User: A valine on a loop of the target sits among framework and CDR3 side chains of this nanobody. The target is an HMA domain-containing protein from an unclassified Spiroplasma.

Target: MTLVKIHVPELICSSCSMAIEKRLKKIPNIEFQIGIVTRTVKITYDETLVTKEVIFQQIKKAGYDFDEIATEQL

Starting nanobody: QVQLVESGGGSVQAGGSLRLSCAASGRSISTYDMAWFRQAPGKERENVAVITYIRNRTYYAESVKGRFTISRDNAKNTVYLQMNSLKPEDTAVYYCAADDFPSGSVSYGYGEEYWGQGTQVTVSS

Structure prediction before any mutation:
């Protein structure tokens, strides 16, 4: 299991968070939490089943740039 | 539950400095991402600064970059906003805020939001 945390500076409204939520929900076998106040997303995934690149591409496809805060193997 | 209380607001002339404090109680801030927001009269509340608990990454609104610095002192359970080179446009109520990501079994969710009561900053020309 791997935890990745990102900062999404454009996460300023509920429609923005819903777009990210919709994209991430399509990825099987991940868990995620969205922090509106700090504009952060915490994602936990099984690195044997899905890659960080796939997760990040879904966020980019939603139209958002982001900064990777940390990636930690659990 | 965490409670957040801001202090250090006041009146200052343009070009001056103020340091805001956000004292937390109830839980340690060492596991919380923290933010400062501000709201001027008739305007929407806007994010000013963020500090993450992992690696203490900091992020700033473009309008305050180079002038404001967010920091934390986990031993005092306090977050700070150092505001330098203040402008009349910085006049607002400043709020300390936090996202809490509780451990759990949910597949997805939103962090729980905590807000302080605010402290007034007034910058006169």
């Amino acid at each position: 299991m791997t935890l990745v945390k990102i900062h999404v500076p454009e996460l300023i409204c509920s429609s923005c968070s819903m777009a990210i939520e919709k994209r991430l929900k399509k990825i099987p076998n991940i868990e995620f939490q969205i922090g509106i106040v700090t504009r952060t997303v915490k994602i936990t995934y099984d690195e044997t089943l899905v890659t960080k690149e796939v997760i990040f591409q879904q966020i980019k496809k939603a139209g958002y740039d982001f900064d990777e805060i940390a990636t930690e193997q659990l | 539950q965490v409670q957040l209380v801001e202090s250090g607001g006041g009146s200052v002339q343009a070009g001056g400095s103020l340091r805001l404090s956000c004292a937390a109680s109830g839980r340690s801030i060492s596991t919380y991402d923290m933010a400062w927001f501000r709201q001027a009269p008739g305007k929407e509340r806007e994010n000013v600064a963020v500090i993450t608990y992992i690696r203490n990454r900091t992020y700033y609104a473009e309008s305050v970059k180079g002038r404001f610095t967010i920091s934390r002192d986990n031993a005092k359970n306090t977050v700070y906003l150092q505001m330098n080179s203040l402008k009349p446009e910085d006049t607002a109520v400043y709020y300390c805020a936090a996202d809490d990501f509780p451990s759990g079994s949910v597949s997805y969710g939103y962090g729980e939001e905590y807000w302080g009561q605010g402290t007034q900053v007034t910058v006169s020309s």

How does the binder sit there?

Reply: That valine is Val37, numbering sequentially along each chain. The binder's CDR3 pairs with the backbone of target Phe32 and Ile34, while CDR2 lies against target Asp67 to Ala70. Every structure and outcome here comes from prediction, with nothing measured experimentally. Each round is compared with the reference, the best design so far.

User: What does the binder substitution Y59N in CDR2 do?

Reply: It ranks lower. Tyr59 rests against target His7 and Asp67 and hydrogen bonds to the latter. The variant has no reliable pose, but asparagine is probably too short to replace those contacts.

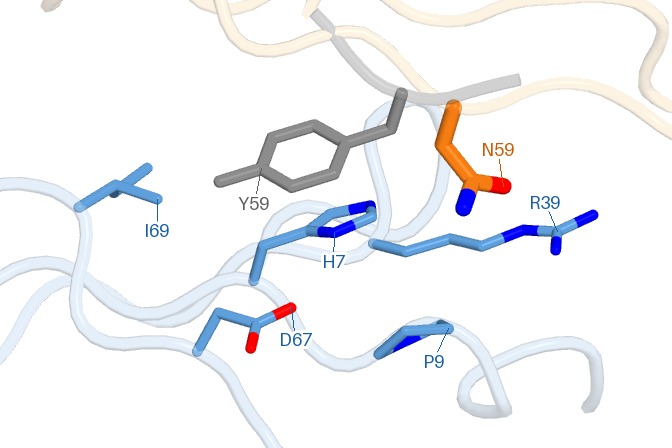
Y59N near target His7, Asp67 and Ile69, with the old side chain gray, the new one orange and target residues blue. In every panel, a dashed line is a polar contact in that particular model; the discussion ignores those that don't recur across predictions.

User: And F101I, in CDR3?

Reply: It ranks about level. Isoleucine keeps contact with target Gln33 and Gly35 but loses Ile34 and Lys42, suggesting the ring is dispensable.

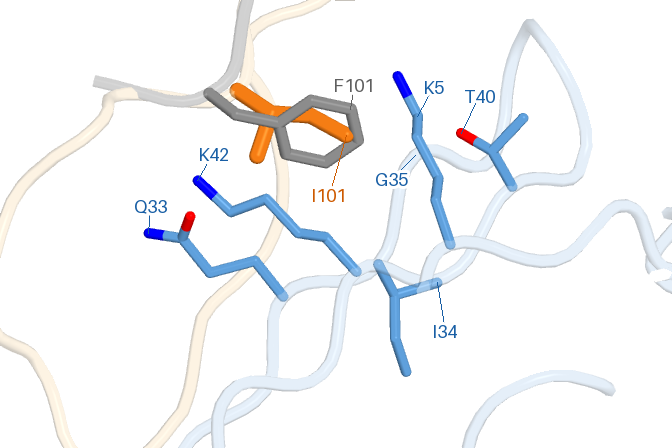
F101I with target Gln33, Ile34, Gly35 and Lys42.

User: How does T52S in CDR2 fare?

Reply: It is predicted to impair binding. Serine still meets target Ile69, but binder Arg57 and Tyr59 lose their salt bridge and hydrogen bond, respectively, to target Asp67. Threonine's methyl group may help position the loop.

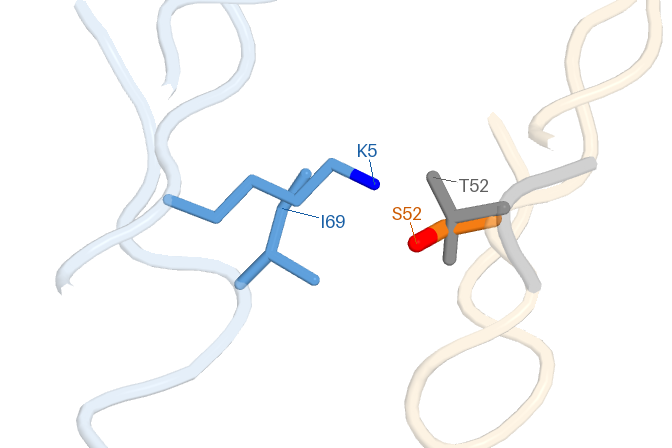
T52S beside target Lys5 and Ile69.

User: What about R55S, in the same loop?

Reply: It underperforms in silico, and its pose is uncertain. Arg55 only grazes target Ile69 and Ala70, so its contacts hardly explain the drop.

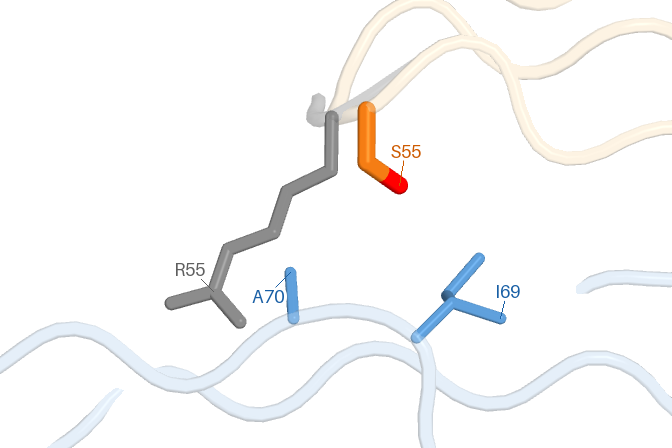
R55S near target Ile69 and Ala70.

User: What happens with Y59R?

Reply: It is computed to be unfavorable, with no dependable pose. Arginine could in principle pair with target Asp67, but a flexible chain may be a poor replacement for a flat ring against target His7.

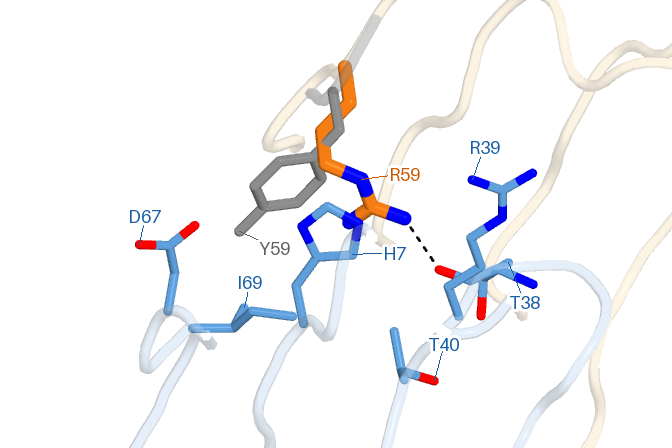
Y59R with target His7, Arg39, Asp67 and Ile69.

User: And Y59Q?

Reply: It ranks far lower and cannot be placed reliably. Glutamine can hydrogen bond, as asparagine and arginine can, so tyrosine's shape probably matters as well as its hydroxyl.

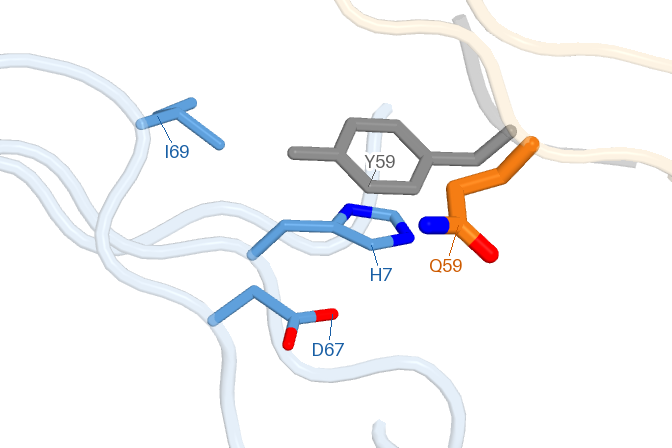
Y59Q near target His7, Asp67 and Ile69.

User: What does D99Y do in CDR3?

Reply: It is expected to reduce affinity sharply. Asp99 hydrogen bonds to the backbone of target Val37 and Thr38, and to the Thr38 side chain. The variant's pose is unresolved, but a bulky, neutral ring plausibly cannot replace a carboxylate against this loop.

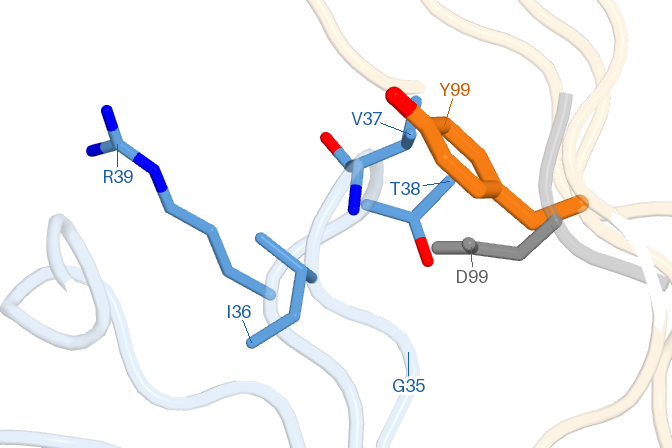
D99Y laid onto the earlier design's pose, beside target Gly35 to Arg39.

User: How about D99E together with Y110Q, also in CDR3?

Reply: The pair is computed to be roughly neutral. Glu99 adds a hydrogen bond to the backbone of target Ile36. Gln110 only brushes target Ser17, Ile34 and Ile36, and lacks tyrosine's hydrogen bond to Glu21. Binder Tyr108 and Trp115 also lose contact with target Glu21 and Val37, respectively. Gains and losses may cancel.

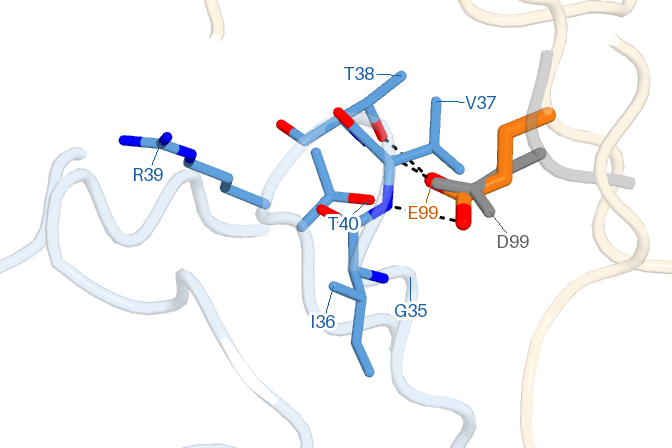
D99E with target Gly35 to Thr40.

User: What comes of S107G, in CDR3?

Reply: The ranking hardly moves. This position bonds to target Phe32 backbone to backbone, which glycine also manages, although binder Pro102 loses its hydrogen bond to target Gln33.

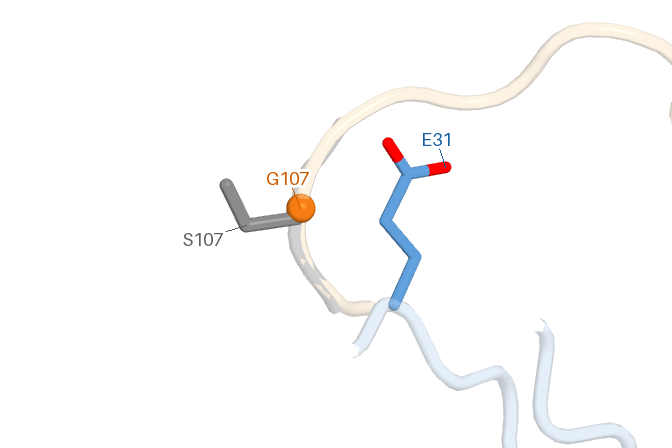
S107G near target Glu31.

User: And Y59V with Y110D?

Reply: Together they are predicted to impair binding severely, and no trustworthy pose emerges. Both tyrosine rings go, and Asp110 might repel target Glu21, but this round cannot apportion the damage.

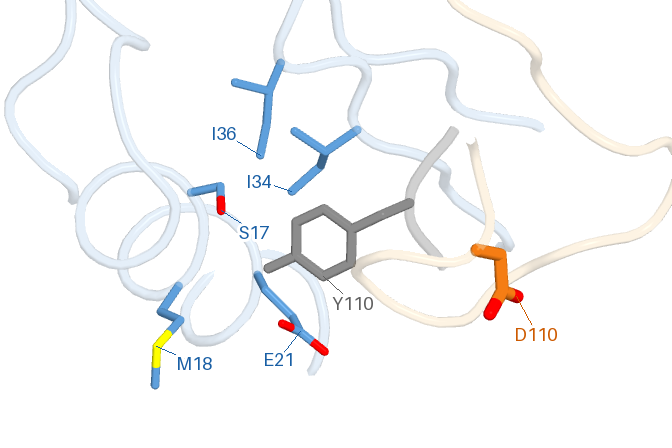
Y110D with target Ser17, Glu21, Ile34 and Ile36.

User: What does D99E do alone?

Reply: It is predicted to improve binding and becomes the reference. Glutamate keeps aspartate's hydrogen bonds and adds one to the backbone of target Ile36, probably because the extra methylene extends its reach. This suggests that Y110Q offsets the gain when the two are combined.

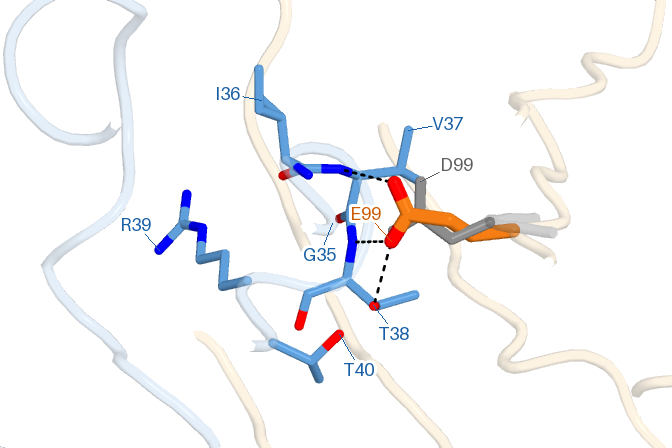
D99E against target Gly35, Ile36, Val37 and Thr38.

User: How does R57K in CDR2 compare?

Reply: It outperforms the reference in silico and is carried forward. Lysine keeps the salt bridge to target Asp67 and the hydrogen bond to the Glu68 backbone. It also lies against Ile69, a contact arginine has in the starting design but lacks in the Glu99 design. The slimmer side chain may fit better here.

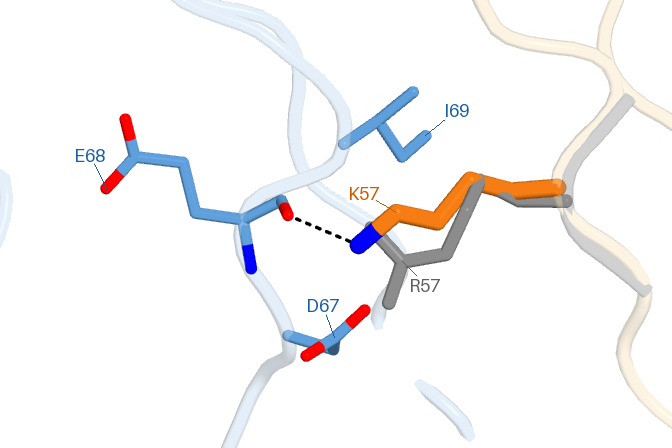
R57K beside target Asp67, Glu68 and Ile69.

User: What about Y53N in CDR2 with Y108F in CDR3?

Reply: The pair ranks higher, and both substitutions join the reference. Asn53 hydrogen bonds to target Lys5, which tyrosine scarcely reaches. Phe108 gives up a hydrogen bond to target Lys25 but still lies against Glu21, Lys25 and Phe32, and adds Ile34.

Elsewhere, binder Trp115 regains contact with target Val37, while binder Ile54 leaves target Ile69 and binder Tyr110 loses its bond to target Glu21. Either the new polar contact or the extra hydrophobic packing could be responsible, since neither substitution is tried alone.

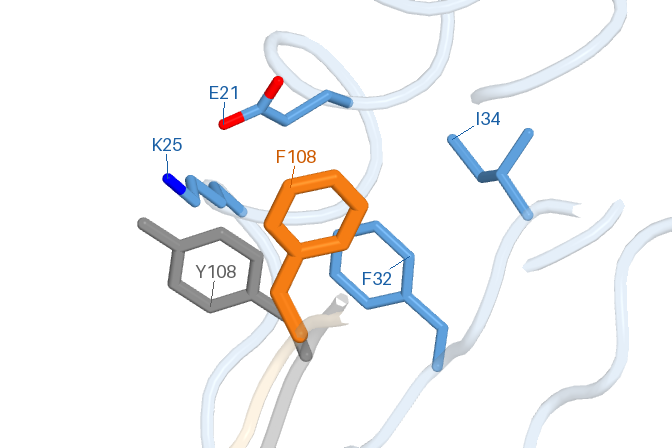
Y108F with target Glu21, Lys25, Phe32 and Ile34.

User: And G104S, in CDR3?

Reply: Predicted binding is essentially unchanged. Glycine only skims target Glu31, and serine makes no lasting contact, so little seems at stake.

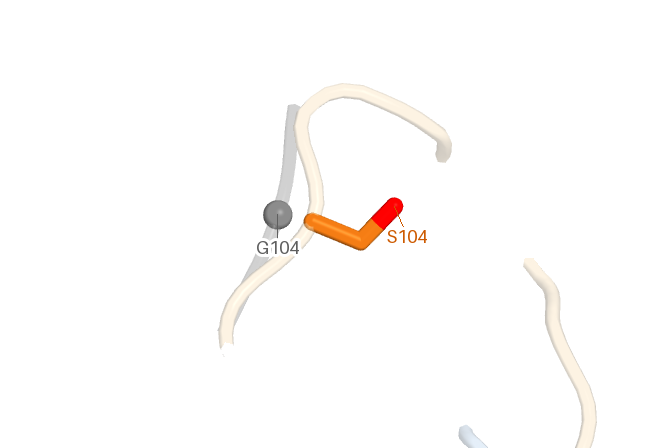
G104S, with no target residue close enough to be drawn.

User: What do Y32F in CDR1 and E113D in CDR3 do together?

Reply: They perform much like the reference in silico. Neither ring at binder position 32 consistently meets the target, and either acid at 113 touches target Val37.

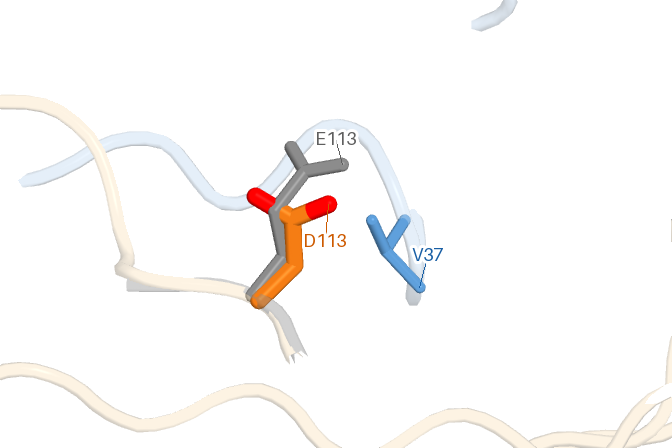
E113D beside target Val37.

User: How does V50T in CDR2 fare?

Reply: It is computed to be about neutral. Threonine has nearly valine's shape and rests against target Thr38 as valine does.

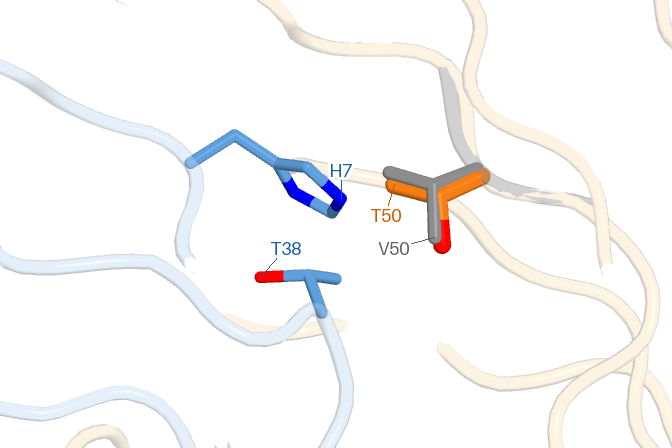
V50T near target His7 and Thr38.

User: And E113D by itself?

Reply: No real change in affinity is expected. The shorter acid still reaches target Val37, so the extra length appears unnecessary.

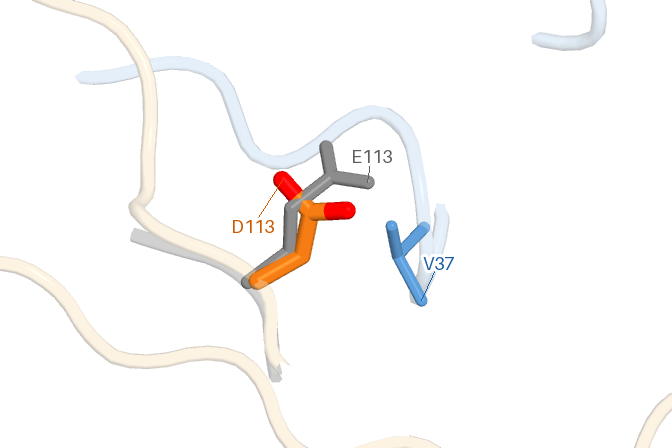
E113D next to target Val37.

User: What does S103K do in CDR3?

Reply: It ranks alongside the reference. Neither serine nor lysine settles against the target, which may be why the added charge goes unnoticed.

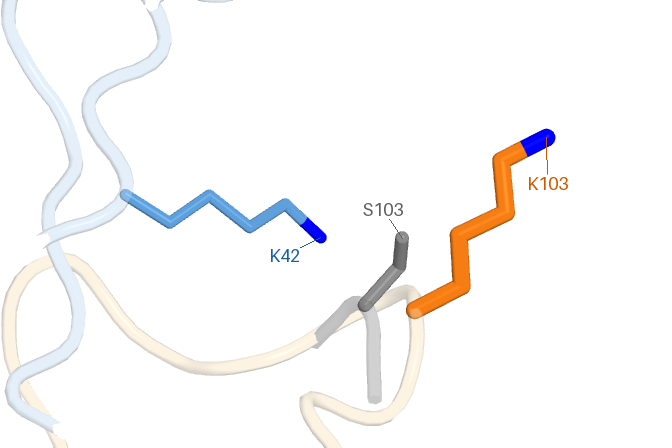
S103K near target Lys42.

User: Which design is best overall?

Reply: The one carrying Y53N, R57K, D99E and Y108F. It ranks far higher than the start, and its predicted interface is confident.

Final nanobody: QVQLVESGGGSVQAGGSLRLSCAASGRSISTYDMAWFRQAPGKERENVAVITNIRNKTYYAESVKGRFTISRDNAKNTVYLQMNSLKPEDTAVYYCAAEDFPSGSVSFGYGEEYWGQGTQVTVSS

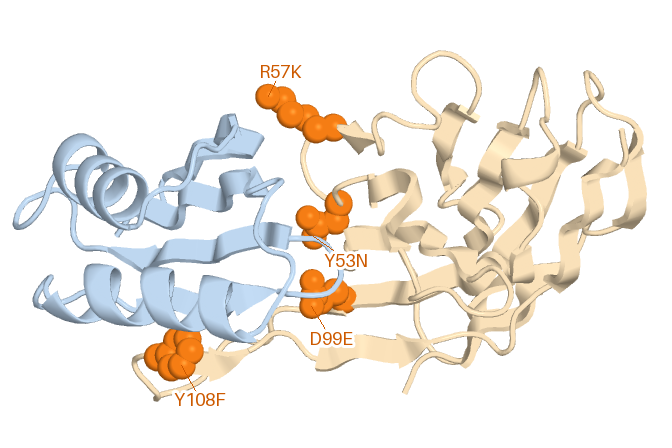
The final complex, with the target pale blue, the binder pale orange and side chains that differ from the start as orange spheres.

User: So what does this target want from a binder?

Reply: The predictions favor a carboxylate at binder position 99, preferably glutamate, bonding to the backbone of target Ile36 to Thr38. Around target His7, Asp67 and Ile69, they favor tyrosine at binder position 59, lysine at 57 and threonine at 52. Asn53 facing target Lys5 and Phe108 against target Phe32 and Ile34 are supported only as a pair.

Binder residues 107, 109 and 111 pair with the target strand through their backbones, and Tyr110 seems worth keeping over target Ile34 and Ile36. Binder Phe37 and Trp115 cover target Val37, and binder Asp33 forms a salt bridge with target Lys5, though none of these is varied.

Binder positions 32, 50, 101, 103, 104, 107 and 113 tolerate the substitutions tried. The predictions argue against replacing Tyr59, putting a bulky ring at 99, or trimming Thr52 or Arg55 to serine.